The target was a SPOR domain-containing protein from bacteria; many SPOR domains bind the peptidoglycan of the cell wall. The binder was an antibody Fv, one heavy and one light variable domain, and residues were numbered sequentially along each chain.

Target sequence: MYHVYRERNHSEFSRALMGEFTDLDEARACAQKSIAGREDYNYLIIETDGHVNNYGDLITTVIEESD

Starting design, heavy then light: VH: QVQLVQSGAEVQKPGASVKVSCKASGYTLDSYAINWVRQATGQGLEWMGWMLFYDGETGYAQKFQGRVTLTRNTSISTAYMELTSLRSEDTAVYYCATQFYSPYVPYNPFRYWGQGTLVTVSS VL: DIQLTQSPSSLSASVGDSVTITCRASQGIDDHLAWYQQRPGKVPEVLIYAADFQKSGVPSRFSGSGSGTDFTLTISSLQPEDVATYYCQKPSLNLTTFGQGTRLEIK

A model of the two together, with the target as the first chain:
């Protein structure tokens, strides 16, 4: 499962879930759309199986980030 | 494929209680809140409350405070909504819906919805 | 408590028309607004969230705009399958609110 996040100015405190996908190409399309026309936005694509750590945080692997 | 499957329709008398289940398949709920929304025939959507699936923390709409209880069984990926002291105006379709948990960004939508459970309250 | 008021409560339009539905919040909610479509006999489905972000797979004729207190959903080039009730929502981790709905019919 891929998650697409959008952040403002690389702040994880602004991190919003923009979509969930099984297909990475769909995730990439969502990611590009999520920051289109806004230079203060960045995206992050992660992969997860949905499990959380002992603090309740999602366990993720970063797949792709925007600059 | 993500699915939320709710328990079947219920017919209840005034003063009774109802408990509706919502089971997830193809989906790990650990990072989601489960929300409950009802809709009377021909009426709008009415939010009832939410439960964070990981730890069972809940919040209820003021209208339902004291009558609704949200619970879960993590081993079977199932959430429950119990509504007590039923009245005829509680007749509605009851939906469960998932919302990604984000403590800093509170605008995540209700992405997946159960099929709804009709609860009829009549004498 | 934040209240959402939709306008109009119902409308009738022709295939190919452009329609606009509005949602007004009683207090500022930044861009924390979602739009849902509920076709007759179906469950609600999210169309737009974060005020203007179209969910993947939603037709491009659905667009959202606004921030603060005033928000719009625009449906351009209306299609027969767009017959539905549309709801705005302020999603929150604890105090979610729905608008009262806008019923769209095709004449």
């Amino acid at each position: 499962m891929y998650h697409v996040y959008r952040e403002r100015n690389h702040s994880e405190f602004s991190r919003a879930l923009m979509g969930e996908f099984t297909d990475l190409d769909e995730a990439r399309a969502c990611a590009q759309k999520s920051i289109a026309g806004r230079e203060d936005y960045n995206y992050l694509i992660i992969e997860t199986d949905g499990h959380v750590n002992n603090y309740g945080d999602l366990i993720t692997t970063v797949i792709e980030e925007s600059d | 494929q993500v699915q939320l499957v709710q328990s079947g329709a219920e017919v209840q008398k005034p003063g009774a209680s109802v408990k509706v289940s919502c089971k997830a398949s193809g989906y790990t709920l650990d990072s989601y809140a489960i929300n409950w929304v009802r809709q009377a025939t021909g009426q709008g959507l009415e939010w009832m409350g939410w439960m964070l699936f990981y730890d069972g923390e809940t919040g209820y709409a003021q209208k339902f405070q004291g009558r609704v209880t949200l619970t879960r069984n993590t081993s079977i990926s199932t959430a429950y909504m119990e509504l007590t002291s039923l009245r005829s105006e509680d007749t509605a379709v009851y939906y469960c819906a998932t919302q990604f948990y984000s403590p800093y960004v509170p605008y995540n939508p209700f992405r997946y919805w159960g099929q709804g459970t009709l609860v009829t309250v009549s004498s | 408590d934040i209240q959402l008021t939709q306008s109009p409560s119902s409308l009738s339009a022709s295939v190919g028309d452009s329609v606009t539905i509005t949602c007004r919040a009683s207090q500022g909610i930044d861009d924390h607004l979602a739009w849902y479509q509920q076709r007759p006999g179906k469950v609600p489905e999210v169309l737009i969230y974060a005020a203007d972000f179209q969910k993947s797979g939603v037709p491009s004729r659905f667009s959202g705009s606004g921030s603060g207190t005033d928000f719009t959903l625009t449906i351009s080039s209306l299609q027969p399958e767009d017959v539905a009730t549309y709801y705005c929502q302020k999603p929150s981790l604890n105090l979610t609110t729905f608008g009262q709905g806008t019923r769209l019919e095709i004449k």

All the structures, gains, losses and ties described here were computational estimates, not laboratory measurements.

In the starting model, the heavy chain covered one side of the site. In CDR-H1, Y27 and Y32 hydrogen-bonded to target E20, while T28 and D30 lay against the loop at G50 and V52. Y54 of CDR-H2 rested on V52 and G56. CDR-H3 supplied F100, set among H3, Y5, L17 and L58, along with Y104 against F13, V105 along S14 to A16, and R111 in a salt bridge with E20. The light chain held the other side: F53 of CDR-L2 sat over M18, C30, K33 and S34, Q54 used its backbone to hydrogen-bond K33, S56 touched F21, and the framework residue Y49 met M18. This design was the first baseline.

The first mutant carried two CDR-H3 replacements, heavy Y107I and heavy R111L. It ranked worse, so the baseline stood. Y107 had made no lasting contact, and I107 gained one with target A16. R111 had paired with E20, whereas L111 scarcely reached it. Leucine has no charge to offer an acid, which may explain the predicted loss, though the two replacements were not separated.

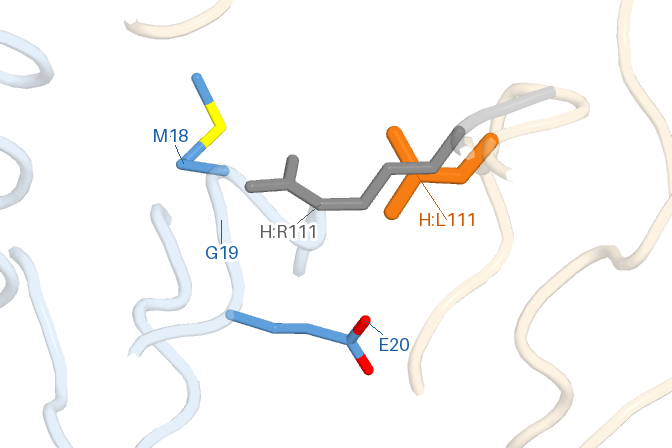
Heavy R111L near target M18, G19 and E20, with the old side chain in gray, the new one in orange and the target's residues in blue. Throughout, dashed lines are the polar contacts of just the one model drawn; the text goes by what most predictions agree on, which may be fewer bonds.

The next mutant combined heavy N108L and heavy Y112N, both in CDR-H3, with light S56R in CDR-L2. It was computed to be strongly unfavorable, and the baseline was kept. Before the change, N108 had brushed L17, Y112 had brushed E20, and S56 had rested on F21. None of the three new side chains was placed reliably, so the model offered no trustworthy contact to explain the drop.

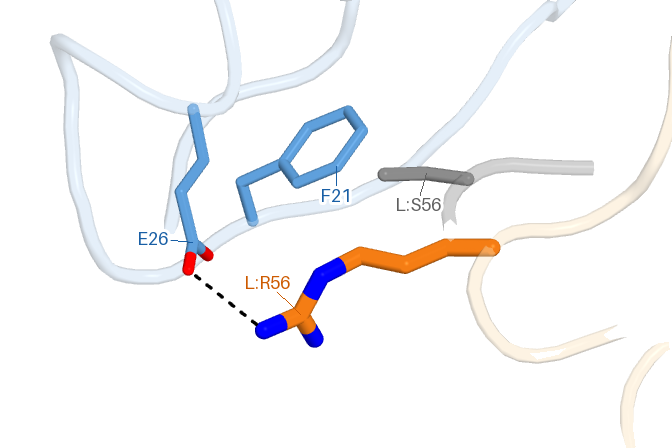
Light S56R near target F21 and E26.

Heavy Y32D in CDR-H1 and heavy R111T in CDR-H3 were then tried together. This mutant ranked far worse and was dropped. In the baseline both positions served E20, Y32 through a hydrogen bond and R111 through a salt bridge. Neither new residue had a dependable position, but aspartate would bring negative charge towards an acid while threonine removed the positive charge, a plausible reason for the large predicted loss.

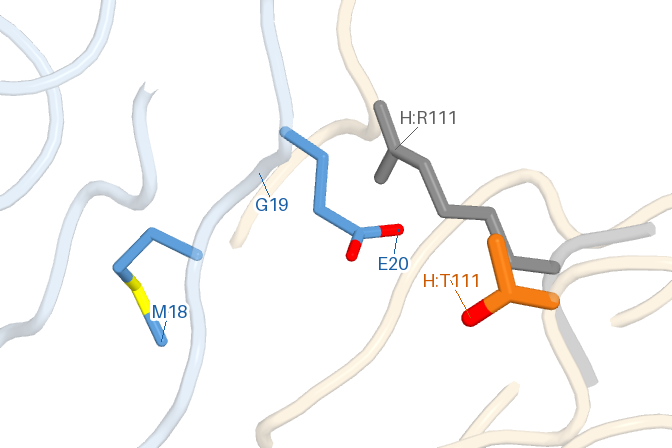
Heavy R111T near target M18, G19 and E20.

A single replacement followed, heavy N108D in CDR-H3. It ranked better and became the new baseline. N108 had only grazed target L17; D108 settled against it. Nearby, R111 exchanged its salt bridge with E20 for a side-chain hydrogen bond to the backbone of L17, and V105 moved from S14 to Y5. T28 lost its hydrogen bond to the backbone of D49. Leucine has no charge to attract aspartate, so the contacts do not fully explain the gain.

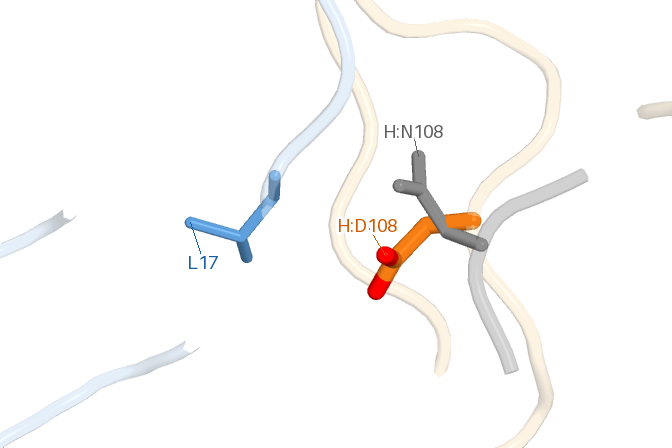
Heavy N108D near target L17.

Two more CDR-H3 positions changed in the next mutant, with heavy Y104E and heavy Y107N. The pair was computed to be favorable, and both were carried forward. Y104 had lain against target E12 and F13, while E104 ended close to E12, an acid beside an acid. Residue 107 had no steady contact before or after. Like charges normally repel, so the visible contacts do not account for this predicted gain, and neither replacement can claim it alone.

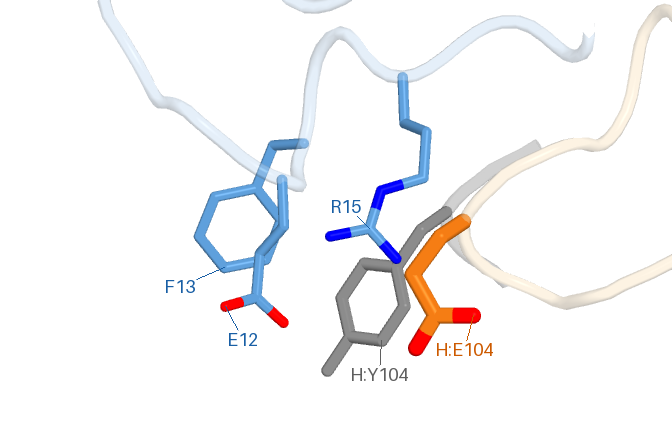
Heavy Y104E near target E12, F13 and R15.

Heavy S31G in CDR-H1, heavy P103R in CDR-H3 and light Y49S in the framework were introduced together. The mutant ranked better, and all three replacements joined the baseline. G31 kept light contact with G50 and V52 but no longer touched L58. P103 had been idle, while R103 formed a salt bridge with D57. S49 gave up the hydrogen bond to the backbone of M18 and most of the contact there. Elsewhere on the light chain, D52 paired with R6, and the Q54 side chain now hydrogen-bonded K33. The new pairing of opposite charges at D57 probably helped, but the shared result does not prove it.

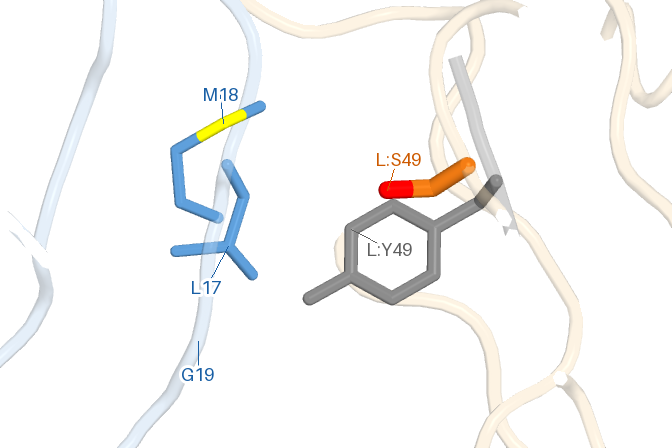
Light Y49S near target L17, M18 and G19.

The next mutant joined heavy Y54E in CDR-H2 to light S49H in the framework. A large predicted loss followed, and the baseline did not move. Y54 had covered V52 and G56; E54 kept only V52. H49 made fuller contact with M18 than S49 had, and light D31 gained a salt bridge with R6, yet Q54's backbone hydrogen bond to K33 and S56's contact with F21 both vanished. A charged glutamate is probably a poor substitute for an aromatic ring against valine, although H49 may share the blame.

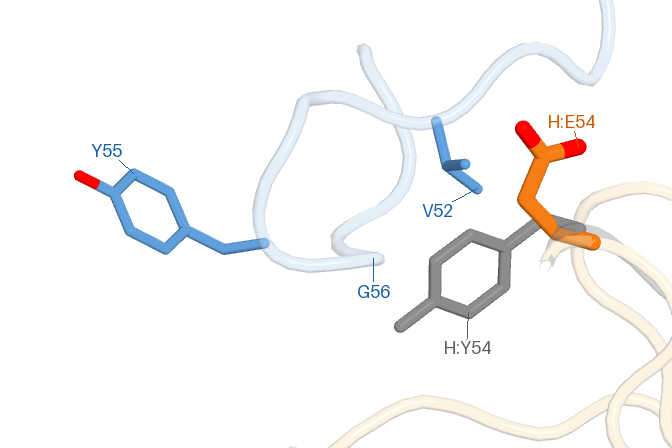
Heavy Y54E near target V52, Y55 and G56.

Heavy G31S, alone, put the original serine back in CDR-H1. The mutant ranked level with the baseline, which was retained. S31 recovered a faint touch on L58 and kept those on G50 and V52. Both residues are small and uncharged, which fits a position where the choice mattered little to the prediction.

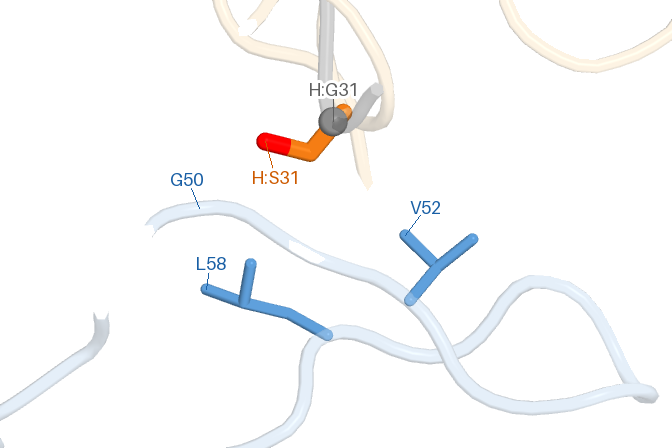
Heavy G31S near target G50, V52 and L58.

Heavy D108L in CDR-H3 was paired with light F53W in CDR-L2. It ranked far worse and was set aside. On paper the contacts looked richer: L108 touched A16 as well as L17, and W53 kept all of F53's neighbors while adding a side-chain hydrogen bond to the backbone of M18. R111 also regained its salt bridge with E20. Against that, Y32 lost its hydrogen bond to E20, F100 lost L17, and D30 lost V52. Tryptophan's greater bulk may have disturbed the fit, but the contacts do not settle the matter.

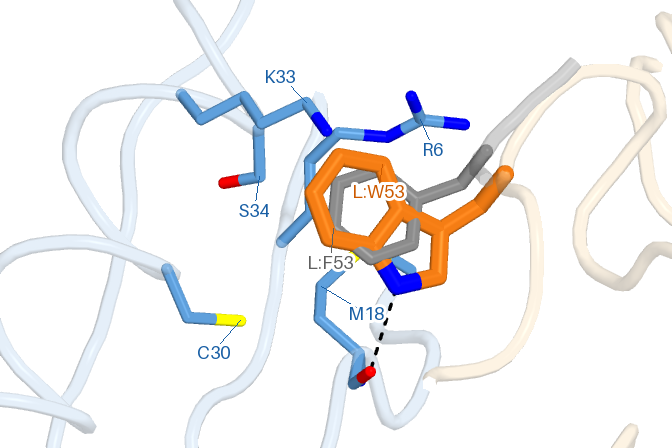
Light F53W near target R6, M18, C30, K33 and S34.

The following mutant altered two CDR-H3 charges, with heavy D108E and heavy R111K. The combination was computed to be unfavorable, so the baseline remained. E108 reached A16 and L17 and hydrogen-bonded the backbone of L17. K111 swapped R111's hydrogen bond to that backbone for a salt bridge with E20, and E104 gained one with R15. At the edges, T28 lost G50, light Q54 lost its backbone hydrogen bond to K33, and light S56 lost F21. Both replacements kept the original charge, so charge alone cannot explain the predicted loss.

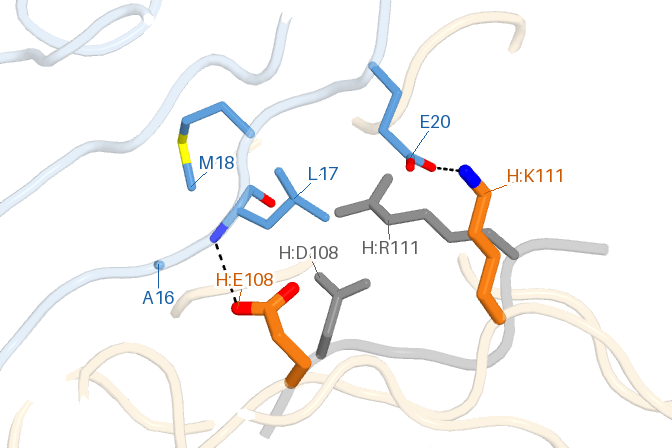
Heavy D108E and heavy R111K near target A16, L17, M18 and E20.

Light D31E was tested by itself in CDR-L1. It showed no clear change in rank, and the baseline was left alone. D31 had just reached R6, whereas the longer E31 formed a salt bridge with R8. Either acid suits this arginine-bearing edge, which may be why the exchange was predicted to be neutral.

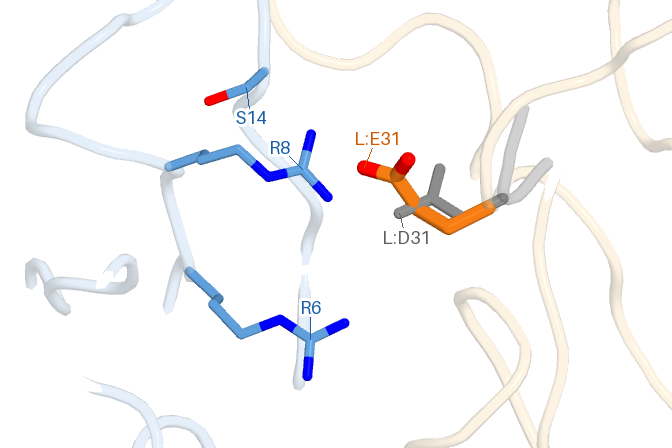
Light D31E near target R6, R8 and S14.

Light F53D, also a lone replacement, fell at the center of the CDR-L2 contact. The mutant ranked far worse and was rejected. F53 had spread over M18, C30, K33 and S34; D53 kept only M18. Q54's backbone hydrogen bond to K33 and S56's contact with F21 went too, though R111 regained contact with L17. A small, charged side chain probably could not replace the broad aromatic surface. With nothing else altered, this large predicted loss belonged to position 53.

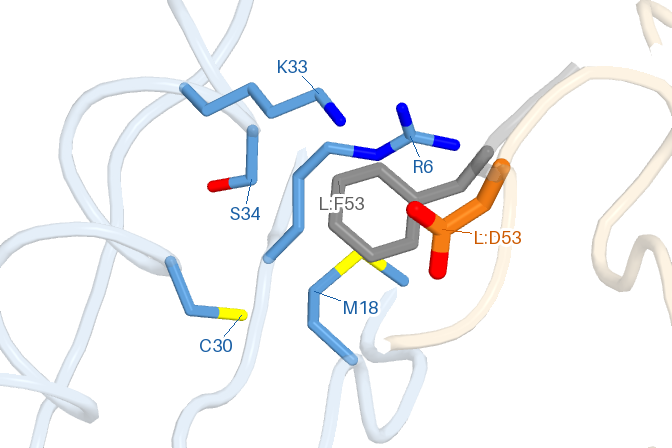
Light F53D near target R6, M18, C30, K33 and S34.

Three light-chain replacements came next: D31E in CDR-L1, S49Y in the framework and Q54L in CDR-L2. Together they ranked worse, and none was kept. E31 again paired with R8, and Y49 restored the hydrogen bond to the backbone of M18. L54, however, barely met K33, where Q54 had hydrogen-bonded through both backbone and side chain. S56 also lost F21. Leucine's side chain cannot hydrogen-bond, a likely contributor to the predicted loss, though not an isolated one.

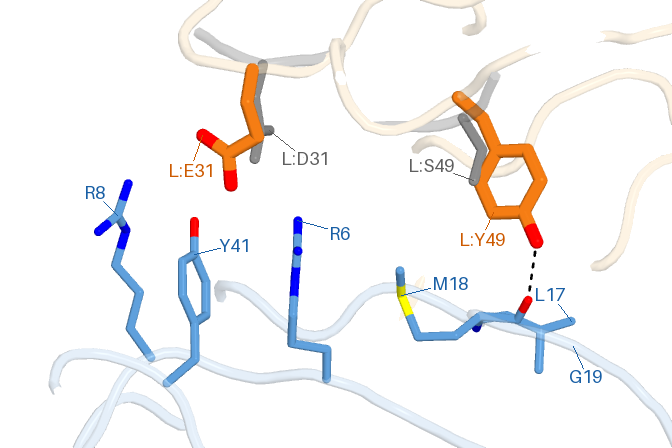
Light S49Y and light D31E near target R6, R8, L17, M18, G19 and Y41.

Heavy D30Y in CDR-H1, heavy Y54E in CDR-H2 and light F53Q in CDR-L2 made up another mutant. It was computed to be far less favorable than the baseline, which held. D30 and Y54 had both leaned on V52, and F53 had covered its patch around M18 and C30. All three new side chains lacked a reliable placement. Losing two aromatic rings at once may have mattered, but the model could not show how.

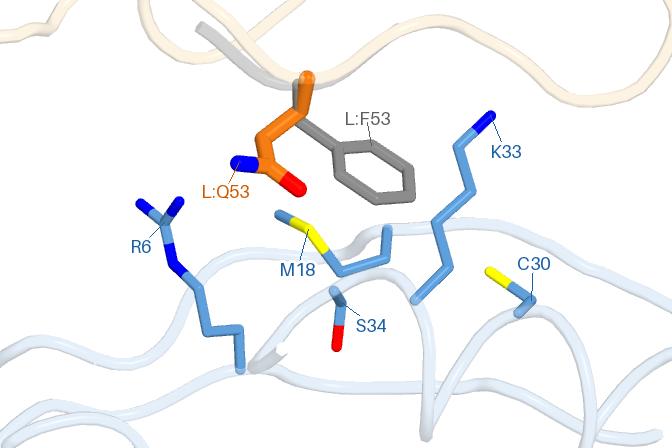
Light F53Q near target R6, M18, C30, K33 and S34.

The last mutant combined heavy Y27H in CDR-H1 with light F53S and light Q54W in CDR-L2. It ranked far worse, leaving the baseline unchanged. Y27 had touched M1 and hydrogen-bonded E20; H27 held neither steadily. S53 retained only M18, and W54 lay against K33 without Q54's hydrogen bonds. Serine is too small to cover phenylalanine's patch, one probable reason among three replacements.

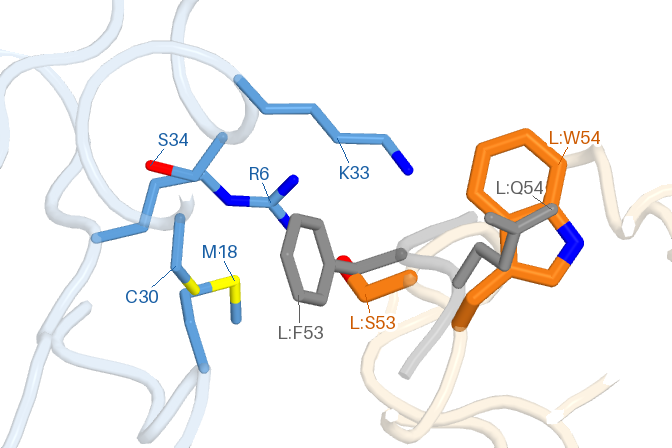
Light F53S and light Q54W near target R6, M18, C30, K33 and S34.

The overall best was therefore the baseline set by the S31G, P103R and Y49S mutant, which also carried N108D, Y104E and Y107N. It ranked far better than the starting design, and its interface was modelled with confidence.

Final design, heavy then light: VH: QVQLVQSGAEVQKPGASVKVSCKASGYTLDGYAINWVRQATGQGLEWMGWMLFYDGETGYAQKFQGRVTLTRNTSISTAYMELTSLRSEDTAVYYCATQFYSREVPNDPFRYWGQGTLVTVSS VL: DIQLTQSPSSLSASVGDSVTITCRASQGIDDHLAWYQQRPGKVPEVLISAADFQKSGVPSRFSGSGSGTDFTLTISSLQPEDVATYYCQKPSLNLTTFGQGTRLEIK

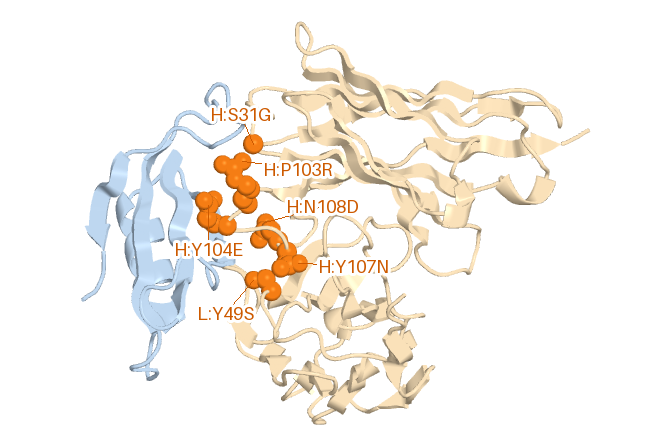
The whole final complex, with the target in pale blue, the binder in pale orange and the side chains that differ from the start as orange spheres.

For this target, the predictions favored a broad aromatic side chain at light 53, over M18, C30, K33 and S34. Aspartate there was costly on its own; serine, glutamine and even tryptophan appeared only in losing combinations, so phenylalanine was the safest choice. Beside it, light Q54 suited K33 through hydrogen bonds, and leucine and tryptophan did not do well in company.

On the heavy chain, the predictions favored keeping tyrosines at 27 and 32 to hydrogen-bond E20, and Y54 against V52 and G56. Glutamate at 54 failed twice, each time with other changes. Arginine at 111 was best retained: leucine, threonine and lysine all sat in losing mutants, though never alone. At 108, aspartate beside L17 brought a gain by itself, while leucine and glutamate fared poorly in combinations. Arginine at 103, facing D57, and glutamate at 104 came with predicted gains, but their separate shares remain unknown. Heavy 31 tolerated glycine or serine, and light 31 either acid.

The main things to avoid were small or charged replacements for the aromatic residue at light 53, an acid at heavy 54, and judging a mutant by its number of contacts, since several gained salt bridges or hydrogen bonds and still ranked worse.